User: The target is a MarR family DNA-binding transcriptional regulator from Chitinophaga.

Target sequence: MKNSDISERLRINIASTVIRIHTAYRLRLLQVFMQAGIDITPDMYFVLKHLWAKDNGSRQQNLADKTGKDKASLTKLLENLEKRGLVNRKTDERDKRSKRVWLTTTGRKLKEKVYPLALSVVELTEQGVGHADLQQAQSILETVYNNIKR

Starting minibinder: MTLQQKMKRFIPSMAADGEPLTQKITKKVKDAFDSGASFSELIKIVEKFLEDNKDSPSPTGKPDAKEFLLYIQMLKEMEQ

Model: Nothing here is measured; all structures and effects on binding are a model's predictions.

User: We are deciding which designs to keep, so should the S13D candidate bind worse than the start?

Model: No, it is predicted to bind far better. Binder Ser13 hydrogen-bonds to target Arg84, whereas Asp13 forms a salt bridge with it, hydrogen-bonds to target Asn80 and rests against Thr41 and Met44. The backbone of binder Pro12 also gains a hydrogen bond to Asn80. Pairing opposite charges probably drives the gain, and this becomes the running best.

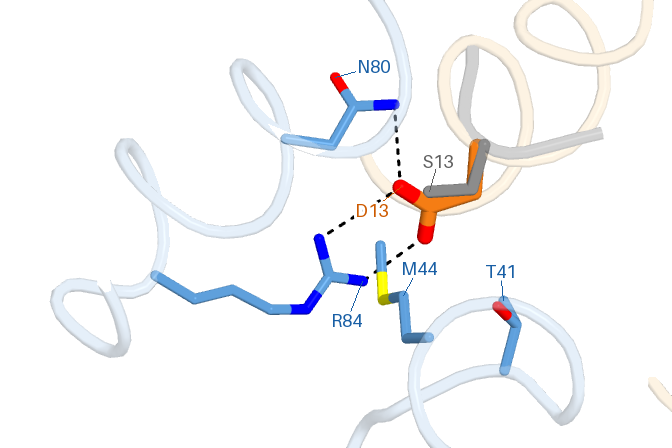
S13D, with the old side chain in gray, the new one in orange, and target Thr41, Met44, Asn80 and Arg84 in blue. Dashes in these pictures mark polar contacts in a single prediction; only those that persist from model to model count as bonds in the text.

User: How do P12K and G18T together alter the interaction?

Model: The predicted interaction is enhanced, and both carry forward. Binder Lys12 loses the backbone bond to target Asn80 and lies against target Lys83, despite their like charges. In the binder's loop, Gly18 offers only a backbone bond to target Ser73, while Thr18 hydrogen-bonds to both Asp70 and Ser73. The added hydroxyl may help, but this candidate cannot separate the substitutions.

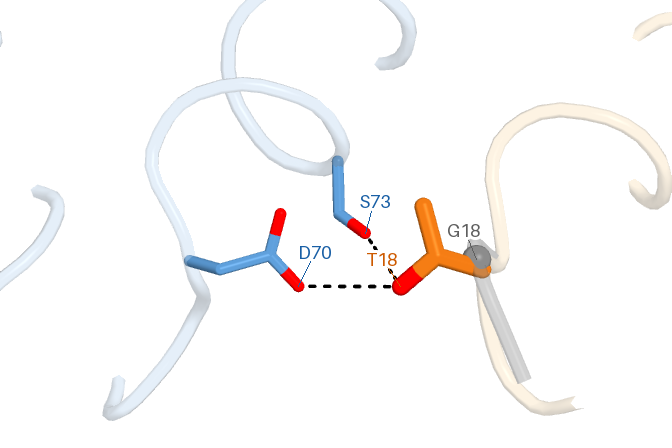
G18T beside target Asp70 and Ser73.

User: Is P63T worse at binding than the running best?

Model: No, it is predicted to be better, and it is kept. Binder Pro63 touches target Thr23 and Arg26. Thr63 stays against Thr23 and adds a hydrogen bond that proline's side chain cannot make, a likely source of the gain. Binder Glu67 also picks up contact with target Pro42.

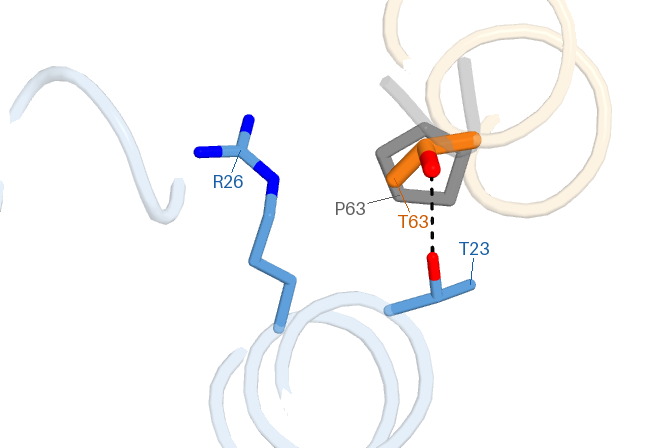
P63T beside target Thr23 and Arg26.

User: What is the expected outcome of A16K with L70Q?

Model: Probably greatly diminished binding, so neither is kept. Binder Ala16 sits against target Lys76, with a backbone bond to Ser73, and binder Leu70 covers target Leu27, Leu30 and Gln31. The candidate cannot be placed reliably, so its contacts are unknown. Charge repulsion near Lys76 or lost hydrophobic contact could be responsible.

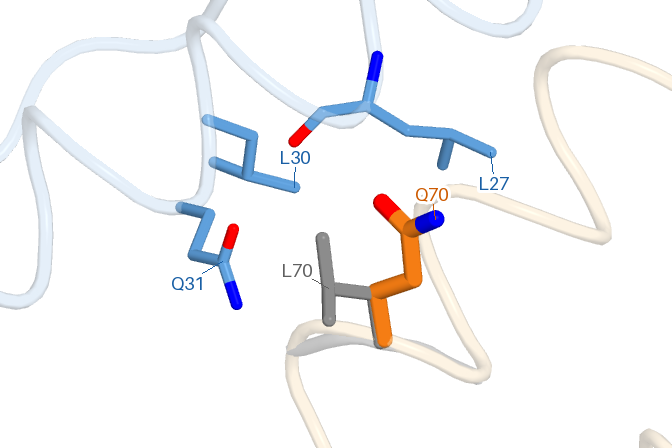
L70Q, laid onto the earlier design's pose, with target Leu27, Leu30 and Gln31.

User: With D13Y, would the binder hold the target more firmly?

Model: No, far less firmly in the prediction, so binder Asp13 stays. No dependable bound arrangement emerges. A neutral tyrosine cannot replace the salt bridge to target Arg84, which plausibly contributes.

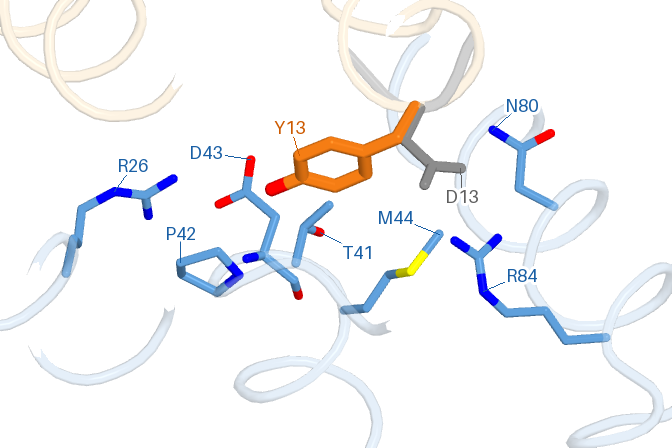
D13Y, laid onto the earlier design's pose, with target residues including Thr41, Met44, Asn80 and Arg84.

User: Should T63L bind worse than the running best?

Model: Yes, it is predicted to bind worse and is dropped. Binder Leu63 touches target Thr23 and Arg26 but, like proline, lacks threonine's hydrogen bond to Thr23, suggesting that the hydroxyl matters. Target Arg26 also loses its salt bridge with binder Asp64 and its packing against binder Glu67.

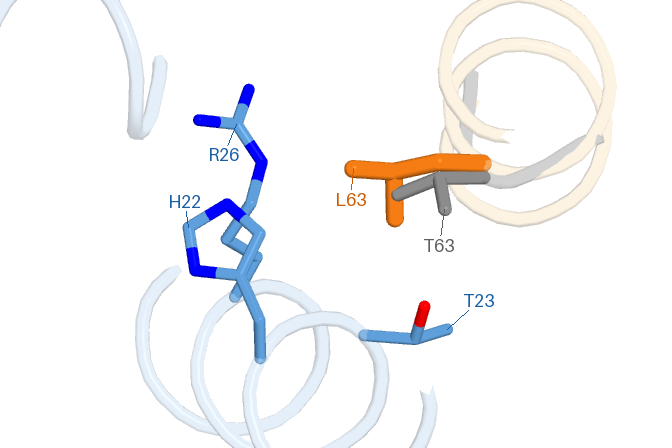
T63L near target His22, Thr23 and Arg26.

User: State how S35G alters the interaction.

Model: It leaves the modelled interaction essentially unaltered. In the binder's second helix, neither Ser35 nor Gly35 makes lasting contact with the target. The running best stands.

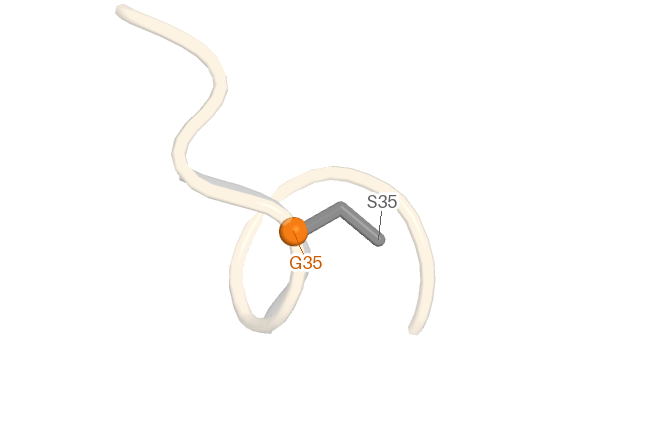
S35G, with no target residue close enough to draw.

User: Is the candidate with F10Q and M74T worse at binding?

Model: Yes, far worse by prediction, and both are discarded. Binder Phe10 lies against target Leu30 and Thr41, while Gln10 only grazes Thr41. Binder Met74 spans target Gln31, Met34 and Gln35, while Thr74 reaches only Met34. Binder Lys12 and Asp13 lose packing too. Reduced nonpolar contact is a likely cause, though each substitution's share is unknown.

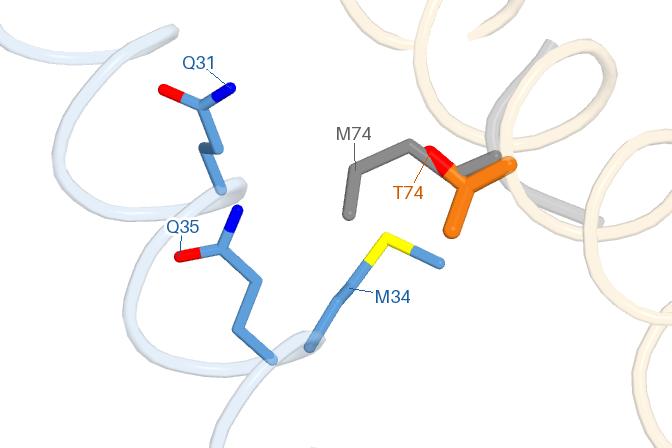
M74T beside target Gln31, Met34 and Gln35.

User: What outcome is expected for D64H?

Model: Probably improved binding, making this the running best. Binder Asp64 forms a salt bridge with target Arg26, whereas His64 hydrogen-bonds to both Arg26 and Asp43. Histidine can donate and accept hydrogen bonds, which may suit this mixed-charge patch. Binder Asp17 gains a salt bridge to target Lys69, although binder Ala16 loses its backbone bond to target Ser73, and binder Glu67 its packing against Arg26.

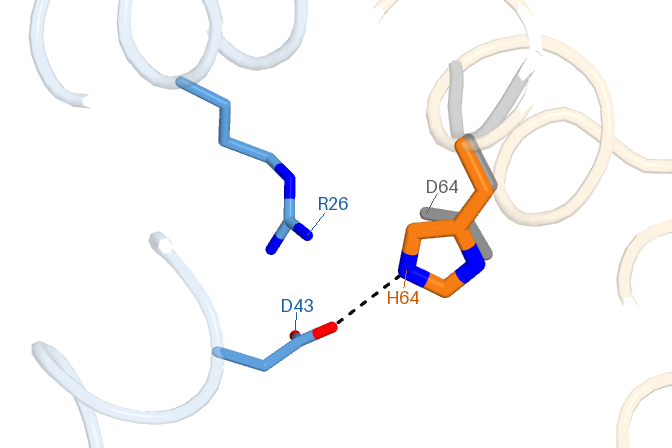
D64H beside target Arg26 and Asp43.

User: Would K66A give a firmer hold?

Model: No, the predicted hold is about as firm as before. Binder Lys66 and Ala66 both touch target Leu27, so the long, charged side chain seems dispensable. The substitution is not adopted.

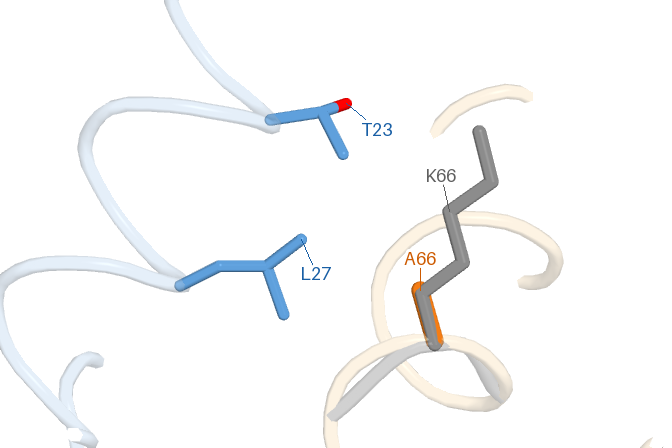
K66A near target Thr23 and Leu27.

User: Should we expect A16W to bind worse than the running best?

Model: Yes, it is computed to be far worse, so alanine stays. Binder Ala16 touches just target Lys76, while Trp16 also reaches Asp43, Lys69, Ser73 and Leu77. Binder Tyr71 gains a hydrogen bond to target Asp39, but binder Asp13 loses contact with target Thr41. The added contacts do not explain the decline; perhaps the bulky ring disturbs how the binder seats.

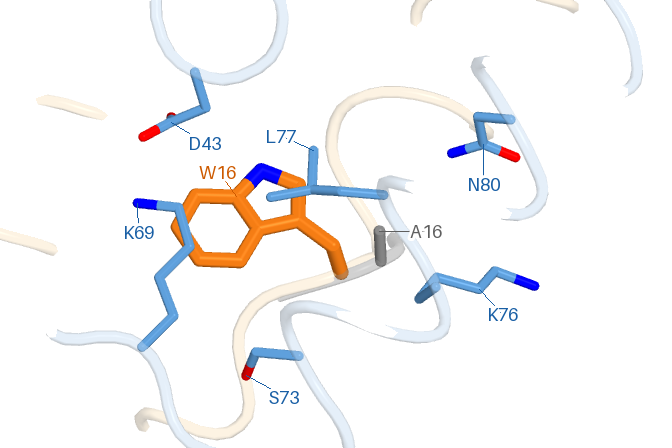
A16W among target Asp43, Lys69, Ser73, Lys76, Leu77 and Asn80.

User: How does L70V change the interaction?

Model: The predicted interaction is about the same, and leucine is retained. Binder Val70 meets target Leu27, Leu30 and Gln31 just as Leu70 does, so a smaller hydrophobic residue appears sufficient. Binder Leu75 gains contact with target Met34, while binder Pro59 leaves target Ile19.

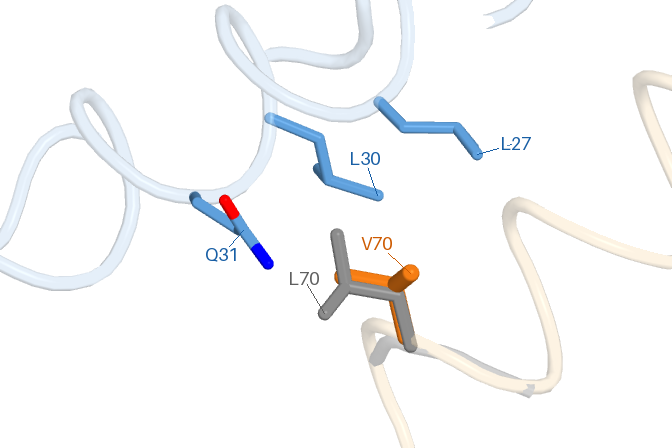
L70V beside target Leu27, Leu30 and Gln31.

User: Is T18N worse at binding?

Model: No, the two are predicted to be comparable. Binder Asn18 loses threonine's contact with target Ala72 but preserves the hydrogen bonds to Asp70 and Ser73, which probably matter more. The running best keeps Thr18.

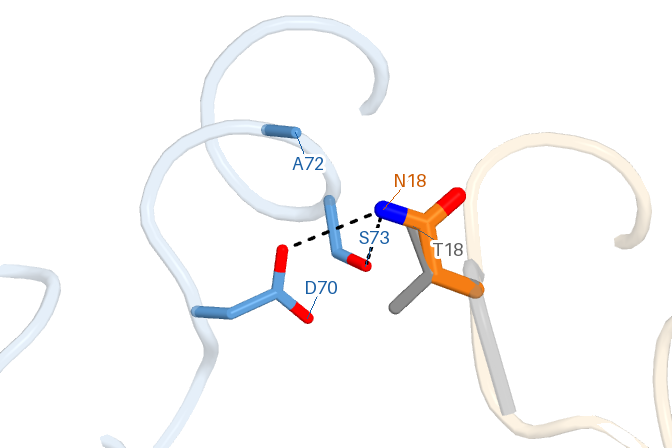
T18N beside target Asp70, Ala72 and Ser73.

User: What is the expected binding outcome of D13W?

Model: Probably diminished binding, so it is set aside. Binder Trp13 spreads over target Asp39, Thr41, Met44, Asn80 and Arg84, but gives up aspartate's salt bridge. Binder Lys6 gains a salt bridge to Asp39, and binder Arg9 stops packing against Arg84. Losing the negative charge fits both aromatic substitutions here, though it does not explain why tyrosine fares worse.

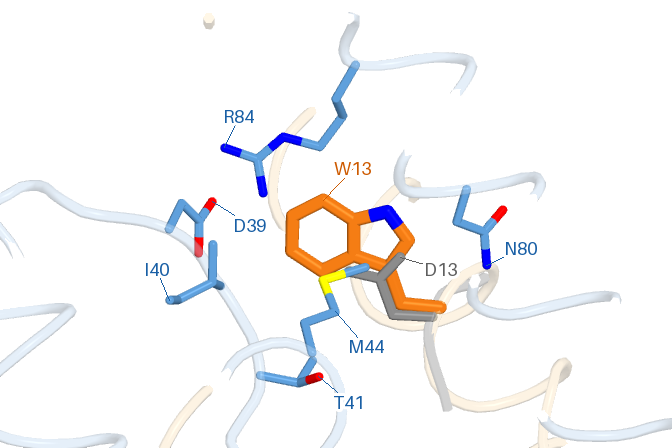
D13W among target Asp39, Ile40, Thr41, Met44, Asn80 and Arg84.

User: Would the binder hold on more firmly with F10Y?

Model: No, about as firmly, according to the model, and binder Phe10 remains. Tyr10 keeps contact with target Thr41 but not Leu30, while binder Glu67 shifts its packing from target Pro42 to Arg26. Either aromatic ring seems adequate.

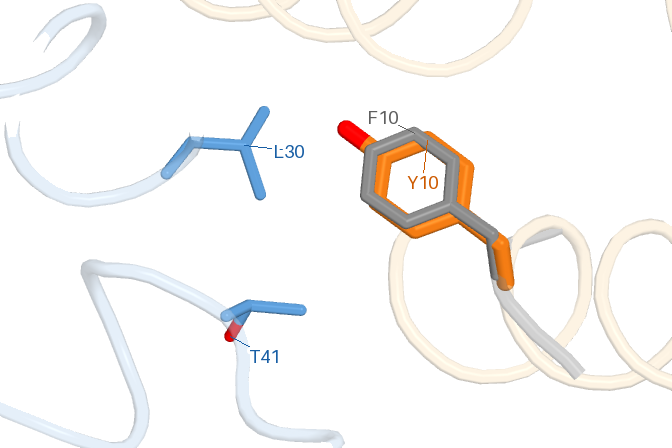
F10Y near target Leu30 and Thr41.

User: Should the E67D candidate bind worse than the running best?

Model: Yes, the prediction is worse, so glutamate stays. Both binder residues form a salt bridge with target Arg26, but only Glu67 also lies along target Leu27, Leu30 and Pro42. Aspartate is one carbon shorter and probably cannot cover that nonpolar surface. A new contact between binder Thr63 and Arg26 apparently does not compensate.

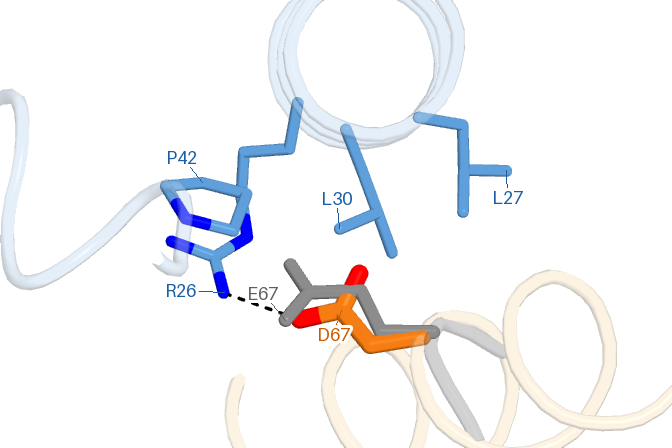
E67D beside target Arg26, Leu27, Leu30 and Pro42.

User: State how K12E alters the interaction.

Model: Predicted binding is essentially unaltered, and the substitution is not kept. Binder Glu12 trades lysine's like-charge contact with target Lys83 for a backbone hydrogen bond to target Asn80. No salt bridge appears, and the sign of the charge seems to matter little here.

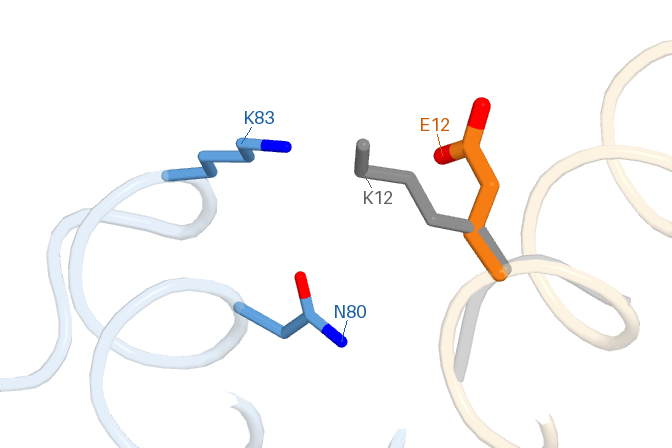
K12E near target Asn80 and Lys83.

User: Which design is best overall?

Model: The candidate combining P12K, S13D, G18T, P63T and D64H. Its interface is confidently modelled, and it is predicted to bind far better than the start.

Its sequence: MTLQQKMKRFIKDMAADTEPLTQKITKKVKDAFDSGASFSELIKIVEKFLEDNKDSPSPTGKTHAKEFLLYIQMLKEMEQ

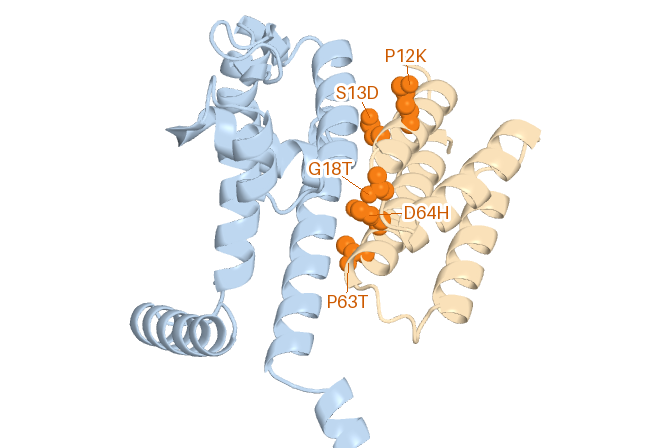
The whole final complex, with the target pale blue, the binder pale orange, and side chains that differ from the start as orange spheres.

User: What does this target want from a binder?

Model: The predictions favor well-matched polar partners alongside hydrophobic packing. On the binder, that means Asp13 to pair with target Arg84, Thr63 to hydrogen-bond to target Thr23, and His64 to link target Arg26 and Asp43. Threonine or asparagine at binder position 18 suits target Asp70 and Ser73, and binder Glu67 supplies both charge for target Arg26 and length for packing.

They also favor covering target Leu27, Leu30, Met34 and Thr41, with an aromatic ring at binder position 10, leucine or valine at 70, and possibly methionine at 74, which is never changed alone. Binder positions 12, 35 and 66 tolerate the single substitutions tried, while 16 seems best kept small.

The predictions argue against aromatics at binder position 13, bulk at 16, leucine at 63, a shorter acid at 67, and replacing Phe10 and Met74 together with smaller polar residues.